# Reading a minibinder interface, swap by swap

The starting design is an 86-residue minibinder that rests its second helix and third strand against a Methanobrevibacter kinase/pyrophosphorylase, or possibly one domain of it.

Target sequence: MSNKTKVTLTLDTDLVDLAKISYPNFSGRMNELLSIDLHAETEESKLMKEIAKLHDELEIKEDKLCDIRKKRSALEGEASNIKEVLSWARNIYERKGVIGLNMLERECKKQKVSFSKIRDILEQEDVAFVNYA

Starting binder: GYAAEVDVDDFDDDAILRLARRALPGRSRRQIERAVRRIRRIIRVFRREGVSRAIIQITIRPVDGHDHDGHDDDNVNVFVTATVIN

Here is the predicted structure of the unmutated complex.
């Protein structure tokens, strides 16, 4: 149950005359129009806040997707470089019977692959390593 | 790890096996034989190159990643490396 309060307003005479002809209950219609306007503004504010929140969440998810794609691309590039270093190393091993550790480490750095990954793979193939330094 | 200085010219098959067994105590016969093969290959190459003295180093390193089968005897990599001394 809502209480009602009398207020005094100064309105354009032409507007008031038209409103009294148009609305059988002038006070009731004024209450209705104020309610619609005030609730619409509140609802608009709520929707604007929700939209802003969704934009923030979208931005976070887009950044995460970008990071995942960058990591996947780097892994695919490393896999290709690993194959190239292994081919190079196996060629040396077939020609010389051993692989120089300094030479292998330099090639791994050049091709941006993990030296330990390459060494582990070659070790499983019983590759002998030497250090001339 | 294990390291030993060797005379390449006097490092025969028996000495290679003894070094591998000393460096890999409690390891499988397969791991020891793999180490022996690599050492023998290094010695053959060093003799061809005229290397007279070297340090043979054997390093044991865990296999990368957690292996859930957990029952394998050889959850390690065995690295055999030789360093030339003069």
């Amino acid at each position: 149950m809502s209480n009602k309060t009398k207020v005094t307003l100064t309105l354009d005479t032409d507007l008031v005359d038209l409103a009294k002809i148009s609305y059988p209950n002038f006070s009731g219609r004024m209450n209705e129009l104020l309610s619609i306007d005030l609730h619409a503004e509140t609802e608009e504010s709520k929707l604007m806040k929700e939209i802003a929140k969704l934009h923030d969440e979208l931005e976070i998810k887009e950044d995460k997707l970008c990071d995942i794609r960058k990591k996947r691309s780097a892994l695919e590039g490393e896999a290709s470089n690993i194959k190239e270093v292994l081919s190079w190393a196996r060629n040396i091993y077939e020609r010389k019977g051993v692989i120089g550790l300094n030479m292998l480490e330099r090639e791994c750095k050049k091709q941006k692959v993990s030296f330990s990954k390459i060494r582990d793979i070659l070790e499983q193939e019983d590759v002998a390593f030497v250090n001339y330094a | 790890g294990y390291a030993a200085e060797v005379d390449v010219d006097d490092f025969d098959d028996d000495a290679i096996l003894r070094l591998a067994r000393r460096a890999l105590p409690g390891r499988s016969r397969r791991q020891i034989e793999r180490a022996v093969r690599r050492i023998r290959r290094i010695i053959r190459v060093f003799r061809r190159e005229g290397v007279s003295r070297a340090i043979i180093q054997i390093t044991i390193r865990p296999v990368d990643g957690h292996d859930h089968d957990g029952h394998d005897d050889d959850n390690v990599n065995v690295f055999v490396t030789a360093t030339v001394i003069n």

All structures and outcomes here are computed, and none reflects a measured affinity. Below, residues numbered 93 and above are the target's, and the rest are the binder's.

The binder's third strand pairs with the target's strand at Phe129 and Asn131. Its second helix presents arginines to acidic Glu123 and Asp126, and nonpolar side chains to Val98, Ala128 and Val130. Each design modifies the running best, initially this starting sequence, and is compared with it.

## Design 1

Q: Ile55, on the second strand, has no lasting target contact. Val84, on the third, bonds to Asn131 through its backbone and leans on Tyr132. What do Ile55Val and Val84Ala do?

A: The predicted effect is positive, and this becomes the running best. Ala84 keeps those contacts and adds a backbone hydrogen bond to Ala133, although Arg34 loses its bonds to Glu123. A smaller side chain may let the strands pair further, but neither swap is tested alone.

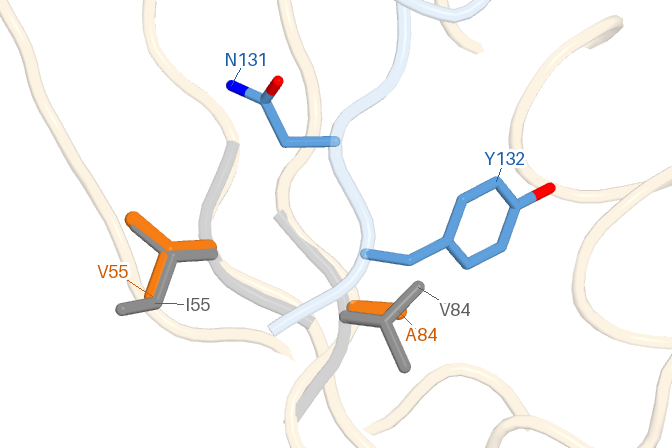
Val84Ala and Ile55Val, with target Asn131 and Tyr132; in close-ups, old side chains are gray, new ones orange and target residues blue. Only one of the repeated predictions is pictured each time, with dashes for its possible hydrogen bonds; some don't hold up in repeat predictions, and the text doesn't count them.

## Design 2

Q: Ala82, on the third strand, forms backbone hydrogen bonds with Phe129 and Asn131. How does Ala82Pro fare?

A: It comes out far behind in the prediction, with no reliable binding arrangement. Proline lacks an amide hydrogen and constrains the backbone, which probably disrupts strand pairing.

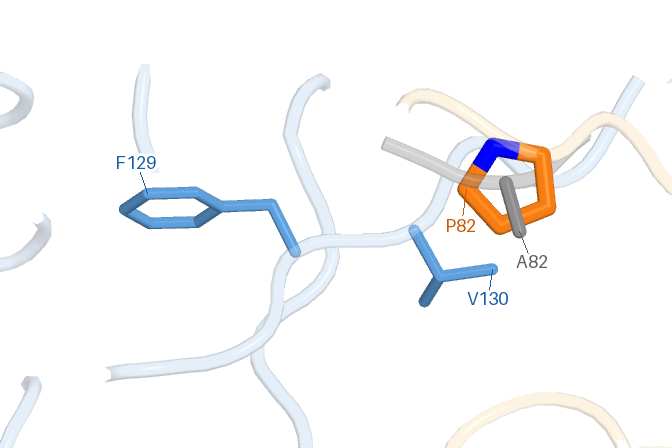
Ala82Pro beside target Phe129 and Val130.

## Design 3

Q: Arg41, on the second helix, hydrogen-bonds to Tyr93 and lies against it and Gly97. What if Arg41Pro accompanies Ala82Ser in the paired strand?

A: The pair is predicted to diminish binding sharply, and the binder's placement becomes uncertain. Proline could distort the helix, though serine's share is unknown.

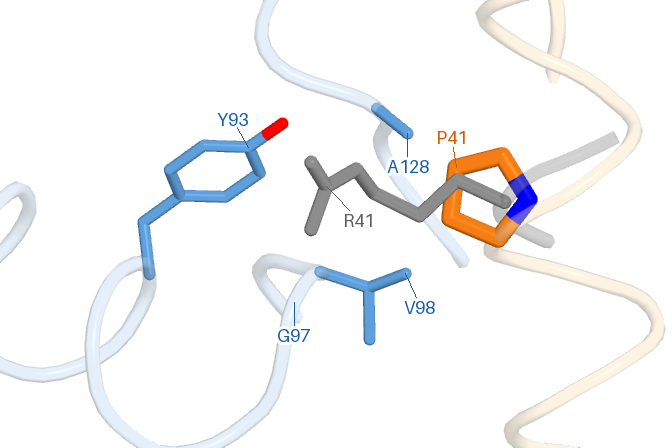
Arg41Pro with target Tyr93, Gly97, Val98 and Ala128.

## Design 4

Q: Phe79, on the third strand, rests against Arg119 and Glu123. What follows from Phe79Ser?

A: The swap is expected to enhance affinity and is carried forward. Ser79 hydrogen-bonds to both residues, and further hydrogen bonds join Arg34 to the Gln124 backbone, Asn77 to Asp120, and Thr81 to Arg119. A small hydroxyl group seems to suit this charged patch better than an aromatic ring.

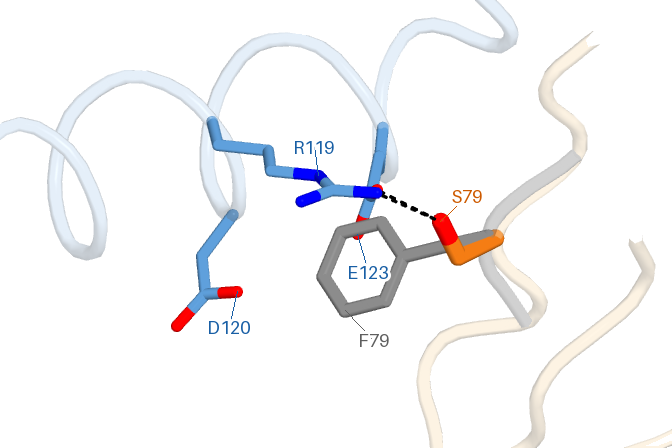
Phe79Ser facing target Arg119, Asp120 and Glu123.

## Design 5

Q: Glu49, on the second helix, touches Tyr132 and hydrogen-bonds to it. What is the effect of Glu49Phe?

A: It is expected to hurt badly. Phe49 finds no stable partner, and Phe46 and Ala84 also lose touch with Tyr132. Glutamate's hydrogen bond may hold the tyrosine where these neighbors can reach it.

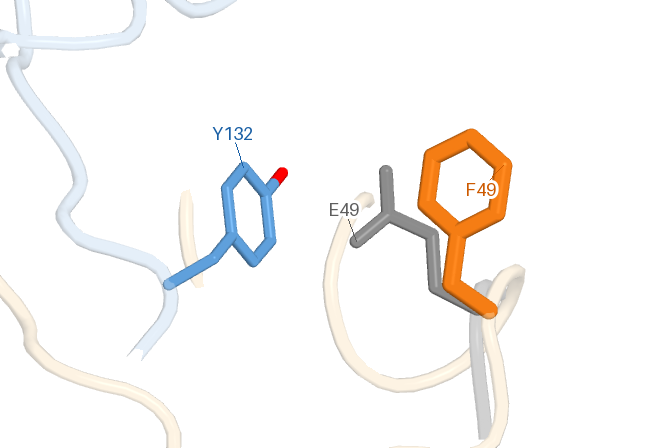
Glu49Phe near target Tyr132.

## Design 6

Q: Phe46, on the second helix, covers Val130 and Tyr132, while loop residue Ile85 has no persistent contact. How do Phe46Met and Ile85Leu compare?

A: They come out behind in the prediction. Met46 retains only Val130 and Leu85 stays unengaged, though Val80 gains a backbone bond to Phe129. Losing the ring against Tyr132 is a plausible cause, but the swaps cannot be separated.

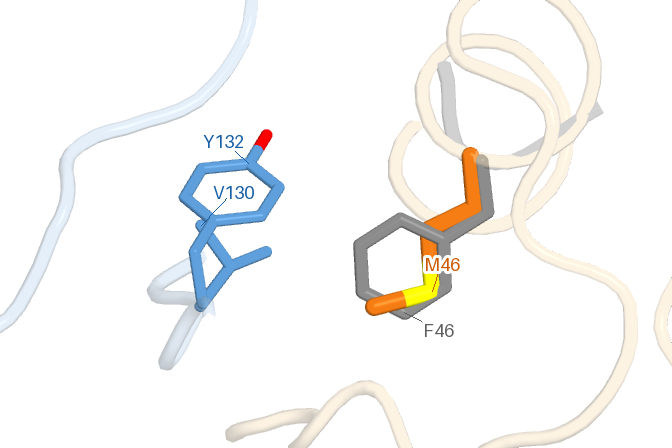
Phe46Met with target Val130 and Tyr132.

## Design 7

Q: Ala82 pairs with Phe129 and Asn131 through its backbone. What does Ala82Phe bring?

A: The predicted effect is strongly negative. The backbone bonds survive and Asn77 now touches Glu123, but Thr81 loses its bond to Arg119 and Ala84 leaves Tyr132. The bulky ring may shift the strand.

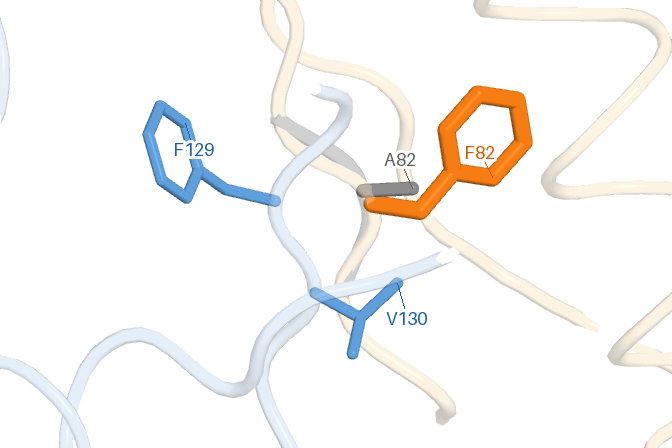
Ala82Phe alongside target Phe129 and Val130.

## Design 8

Q: Arg38, on the second helix, lies across Asp126, Val127 and Ala128. What happens with Arg38Lys?

A: It is expected to reduce affinity. Lys38 forms salt bridges with Glu123 and Asp126 but misses Val127. Arg34 loses its Gln124 bond and its packing against Asp126, and Asn77 releases Asp120. Arginine's broad, flat tip may fit this loop in a way that charge alone cannot replace.

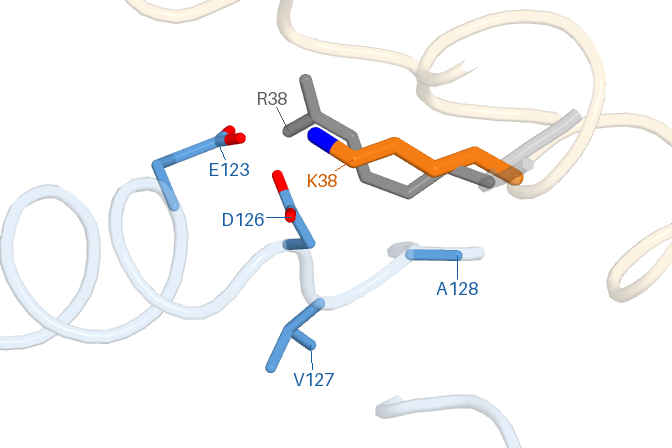
Arg38Lys with target Glu123, Asp126, Val127 and Ala128.

## Design 9

Q: Arg38 covers the Asp126 loop, Phe46 meets Val130 and Tyr132, and third-strand Val80 grazes Phe129. What do Arg38Tyr, Phe46Tyr and Val80Leu do together?

A: This design falls far behind in the prediction and yields no dependable complex. Lost charge or crowding could be responsible, but no single swap can be blamed.

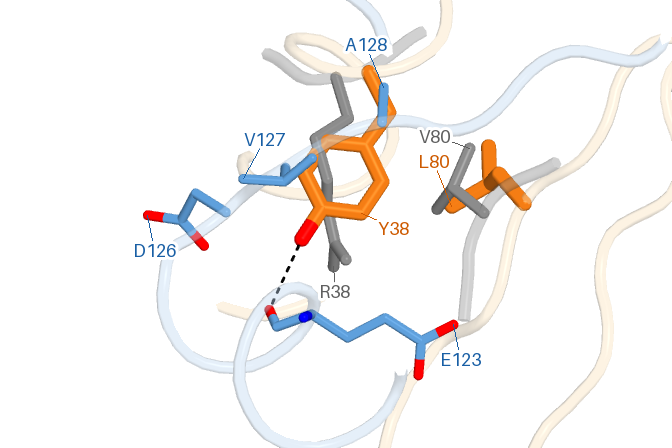
Arg38Tyr and Val80Leu, with target Glu123, Asp126, Val127 and Ala128.

## Design 10

Q: Arg34, on the second helix, makes a salt bridge with Asp126 and a hydrogen bond to the Gln124 backbone. How does Arg34Ile do?

A: It is predicted to diminish binding. Ile34, unable to make either bond, only brushes Asp126. Arg38 and Arg41 pick up polar contacts nearby, apparently too little to compensate, while Arg38 loses Val127 and Asn77 loses Asp120.

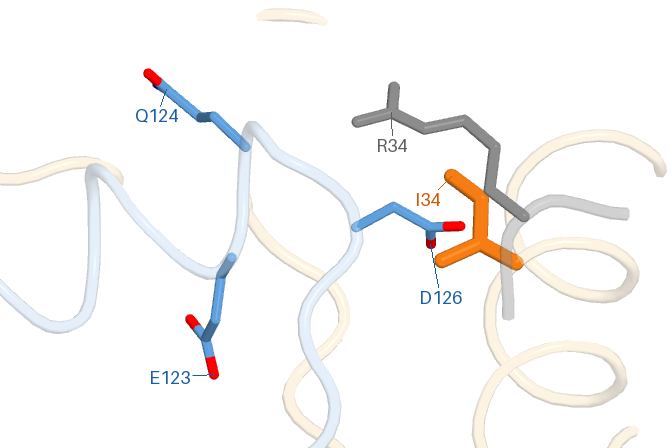
Arg34Ile near target Glu123, Gln124 and Asp126.

## Design 11

Q: Glu49 hydrogen-bonds to Tyr132, and loop residue Val63 just reaches Gln124. What comes of Glu49Met with Val63Leu?

A: A large drop in affinity is expected. Leu63 remains marginal. Met49 touches Tyr132 without the hydrogen bond, and Phe46 and Ala84 again lose that residue. The resemblance to Glu49Phe suggests that position 49 is responsible.

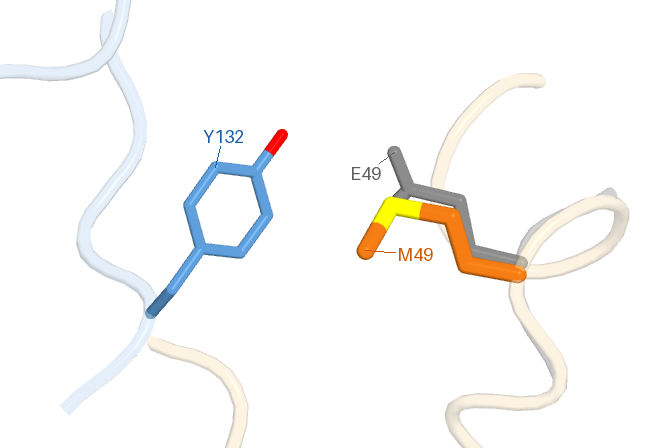
Glu49Met beside target Tyr132.

## Design 12

Q: Val80 skims Phe129, while Ala84 pairs with Asn131 and Ala133 and touches Tyr132. What about Val80Ala plus Ala84Ile?

A: The predicted effect is severely negative, leaving no trustworthy placement. A branched side chain may crowd position 84, consistent with Design 1, though Val80Ala could also contribute.

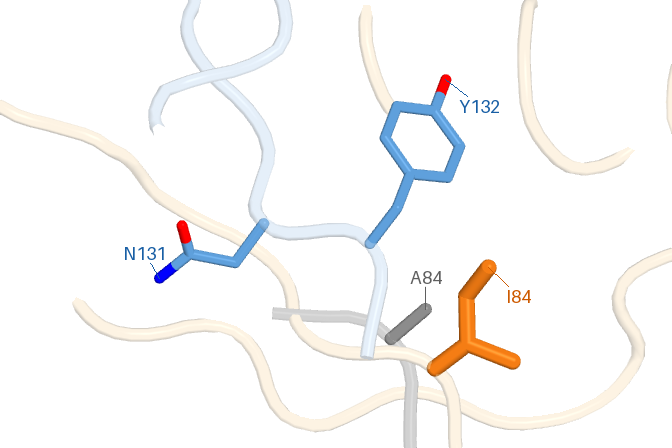
Ala84Ile with target Asn131 and Tyr132.

## Design 13

Q: Second-strand Arg61 sits near the like-charged Arg119. On the third strand, Asn77 hydrogen-bonds to Asp120 and Ala82 pairs with the target. What do Arg61His, Asn77Lys and Ala82Gly change?

A: Predicted binding is about the same, so the running best stays. His61 has no regular contact, Lys77 forms a salt bridge with Asp120, and Gly82 preserves the pairing. Arg34 loses its Gln124 bond and Arg41 leaves Gly97, so gains and losses may cancel.

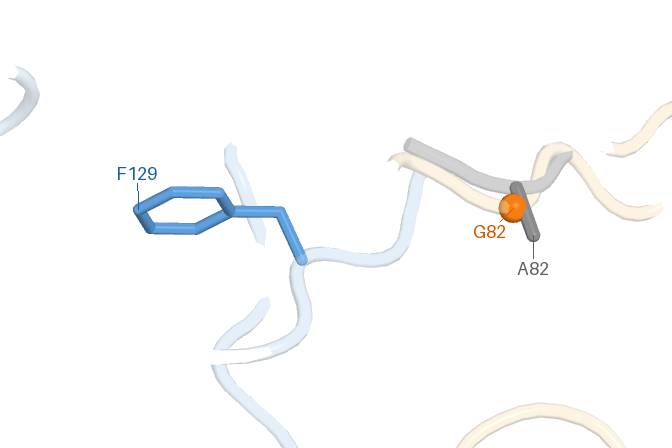
Ala82Gly next to target Phe129.

## Design 14

Q: Val63 hardly meets Gln124, and Asn77 bonds to Asp120. Third-strand Thr81 touches Leu101 and Phe129 and bonds to Arg119. How do Val63Lys, Asn77Ile and Thr81Val fare?

A: They are predicted to boost binding, giving a new running best. Lys63 rests on Gln124, Ile77 on Asp120 and Gln124, and Val81 on Leu101 alone. Arg38 gains a salt bridge to Asp126 as Arg37 loses its own. Closer packing may outweigh the lost hydrogen bonds, but the credit belongs to the set.

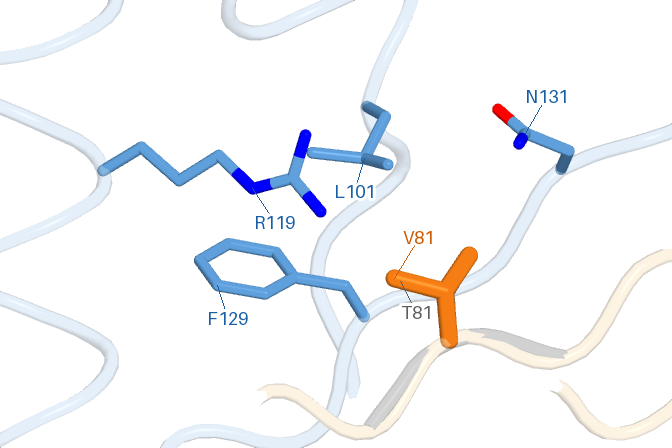
Thr81Val with target Leu101, Arg119, Phe129 and Asn131.

## Design 15

Q: Gln31, on the second helix, and Gln57, on the second strand, lack consistent target contacts. What do Gln31Leu and Gln57Thr do?

A: The predicted effect is neutral, and they are not kept. Neither new residue engages the target, and a Val80 backbone bond to Phe129 appears without evident benefit.

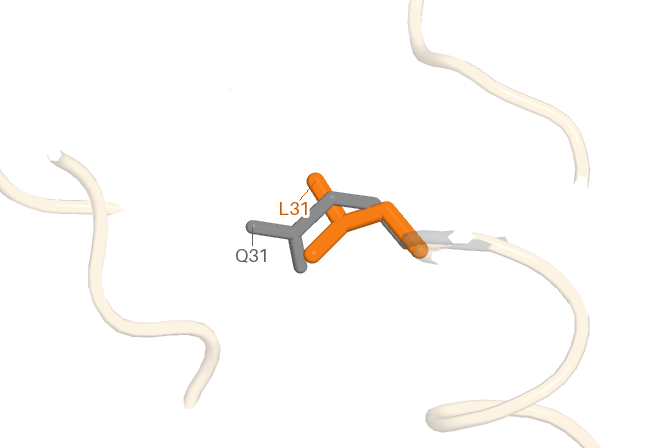
Gln31Leu, with no target residue close enough to draw.

## Design 16

Q: Asp12 in a loop, Ala23 on the first helix and Val36 on the second have no sustained target contacts. What follows from Asp12Asn, Ala23Gly and Val36Ala?

A: The design comes out level in the prediction, probably because these positions stay off the interface. The running best is unchanged.

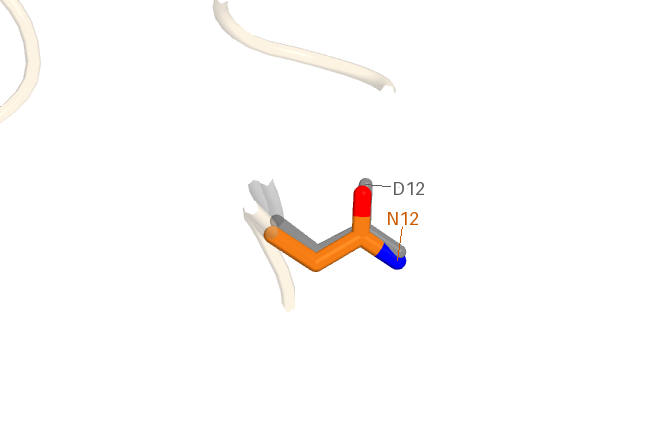
Asp12Asn, with no target residue within drawing range.

## What the predictions favor

Design 14 is the overall best, far ahead of the start in predicted binding and with a confidently modelled interface. It carries Ile55Val, Val63Lys, Asn77Ile, Phe79Ser, Thr81Val and Val84Ala.

Final binder: GYAAEVDVDDFDDDAILRLARRALPGRSRRQIERAVRRIRRIIRVFRREGVSRAVIQITIRPKDGHDHDGHDDDNVIVSVVATAIN

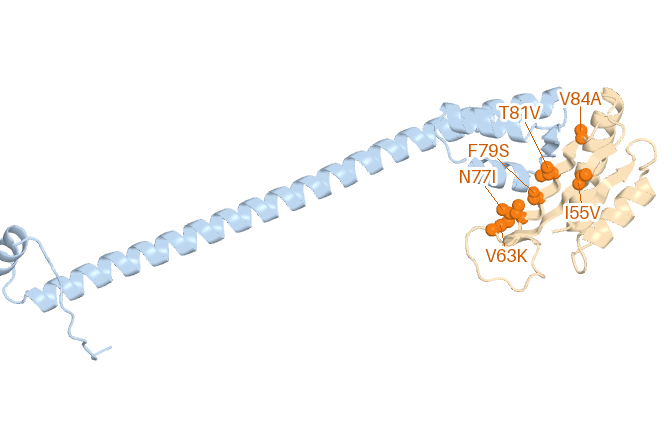
The final complex, with the target pale blue, the binder pale orange and side chains that differ from the start as orange spheres.

The predictions favor a binder strand paired with target Phe129, Asn131 and Ala133, with small residues at 82 and 84 and serine at 79 for Arg119 and Glu123. Lys63, Ile77 and Val81 are favored as a group, packing against Gln124, Asp120 and Leu101.

On the helix, they favor arginines at 34 and 38 around target Asp126, and Glu49 bonded to Tyr132 with Phe46 alongside. The best design also retains Arg41 against Tyr93, and nonpolar Ile42 and Val45 against Ala128, Val130 and Val98, though none of these is tested alone.

The predictions argue against proline in the contacting strand or helix, bulk at 82 and probably 84, nonpolar replacements at 34 or 49, and treating lysine as equivalent to arginine at 38.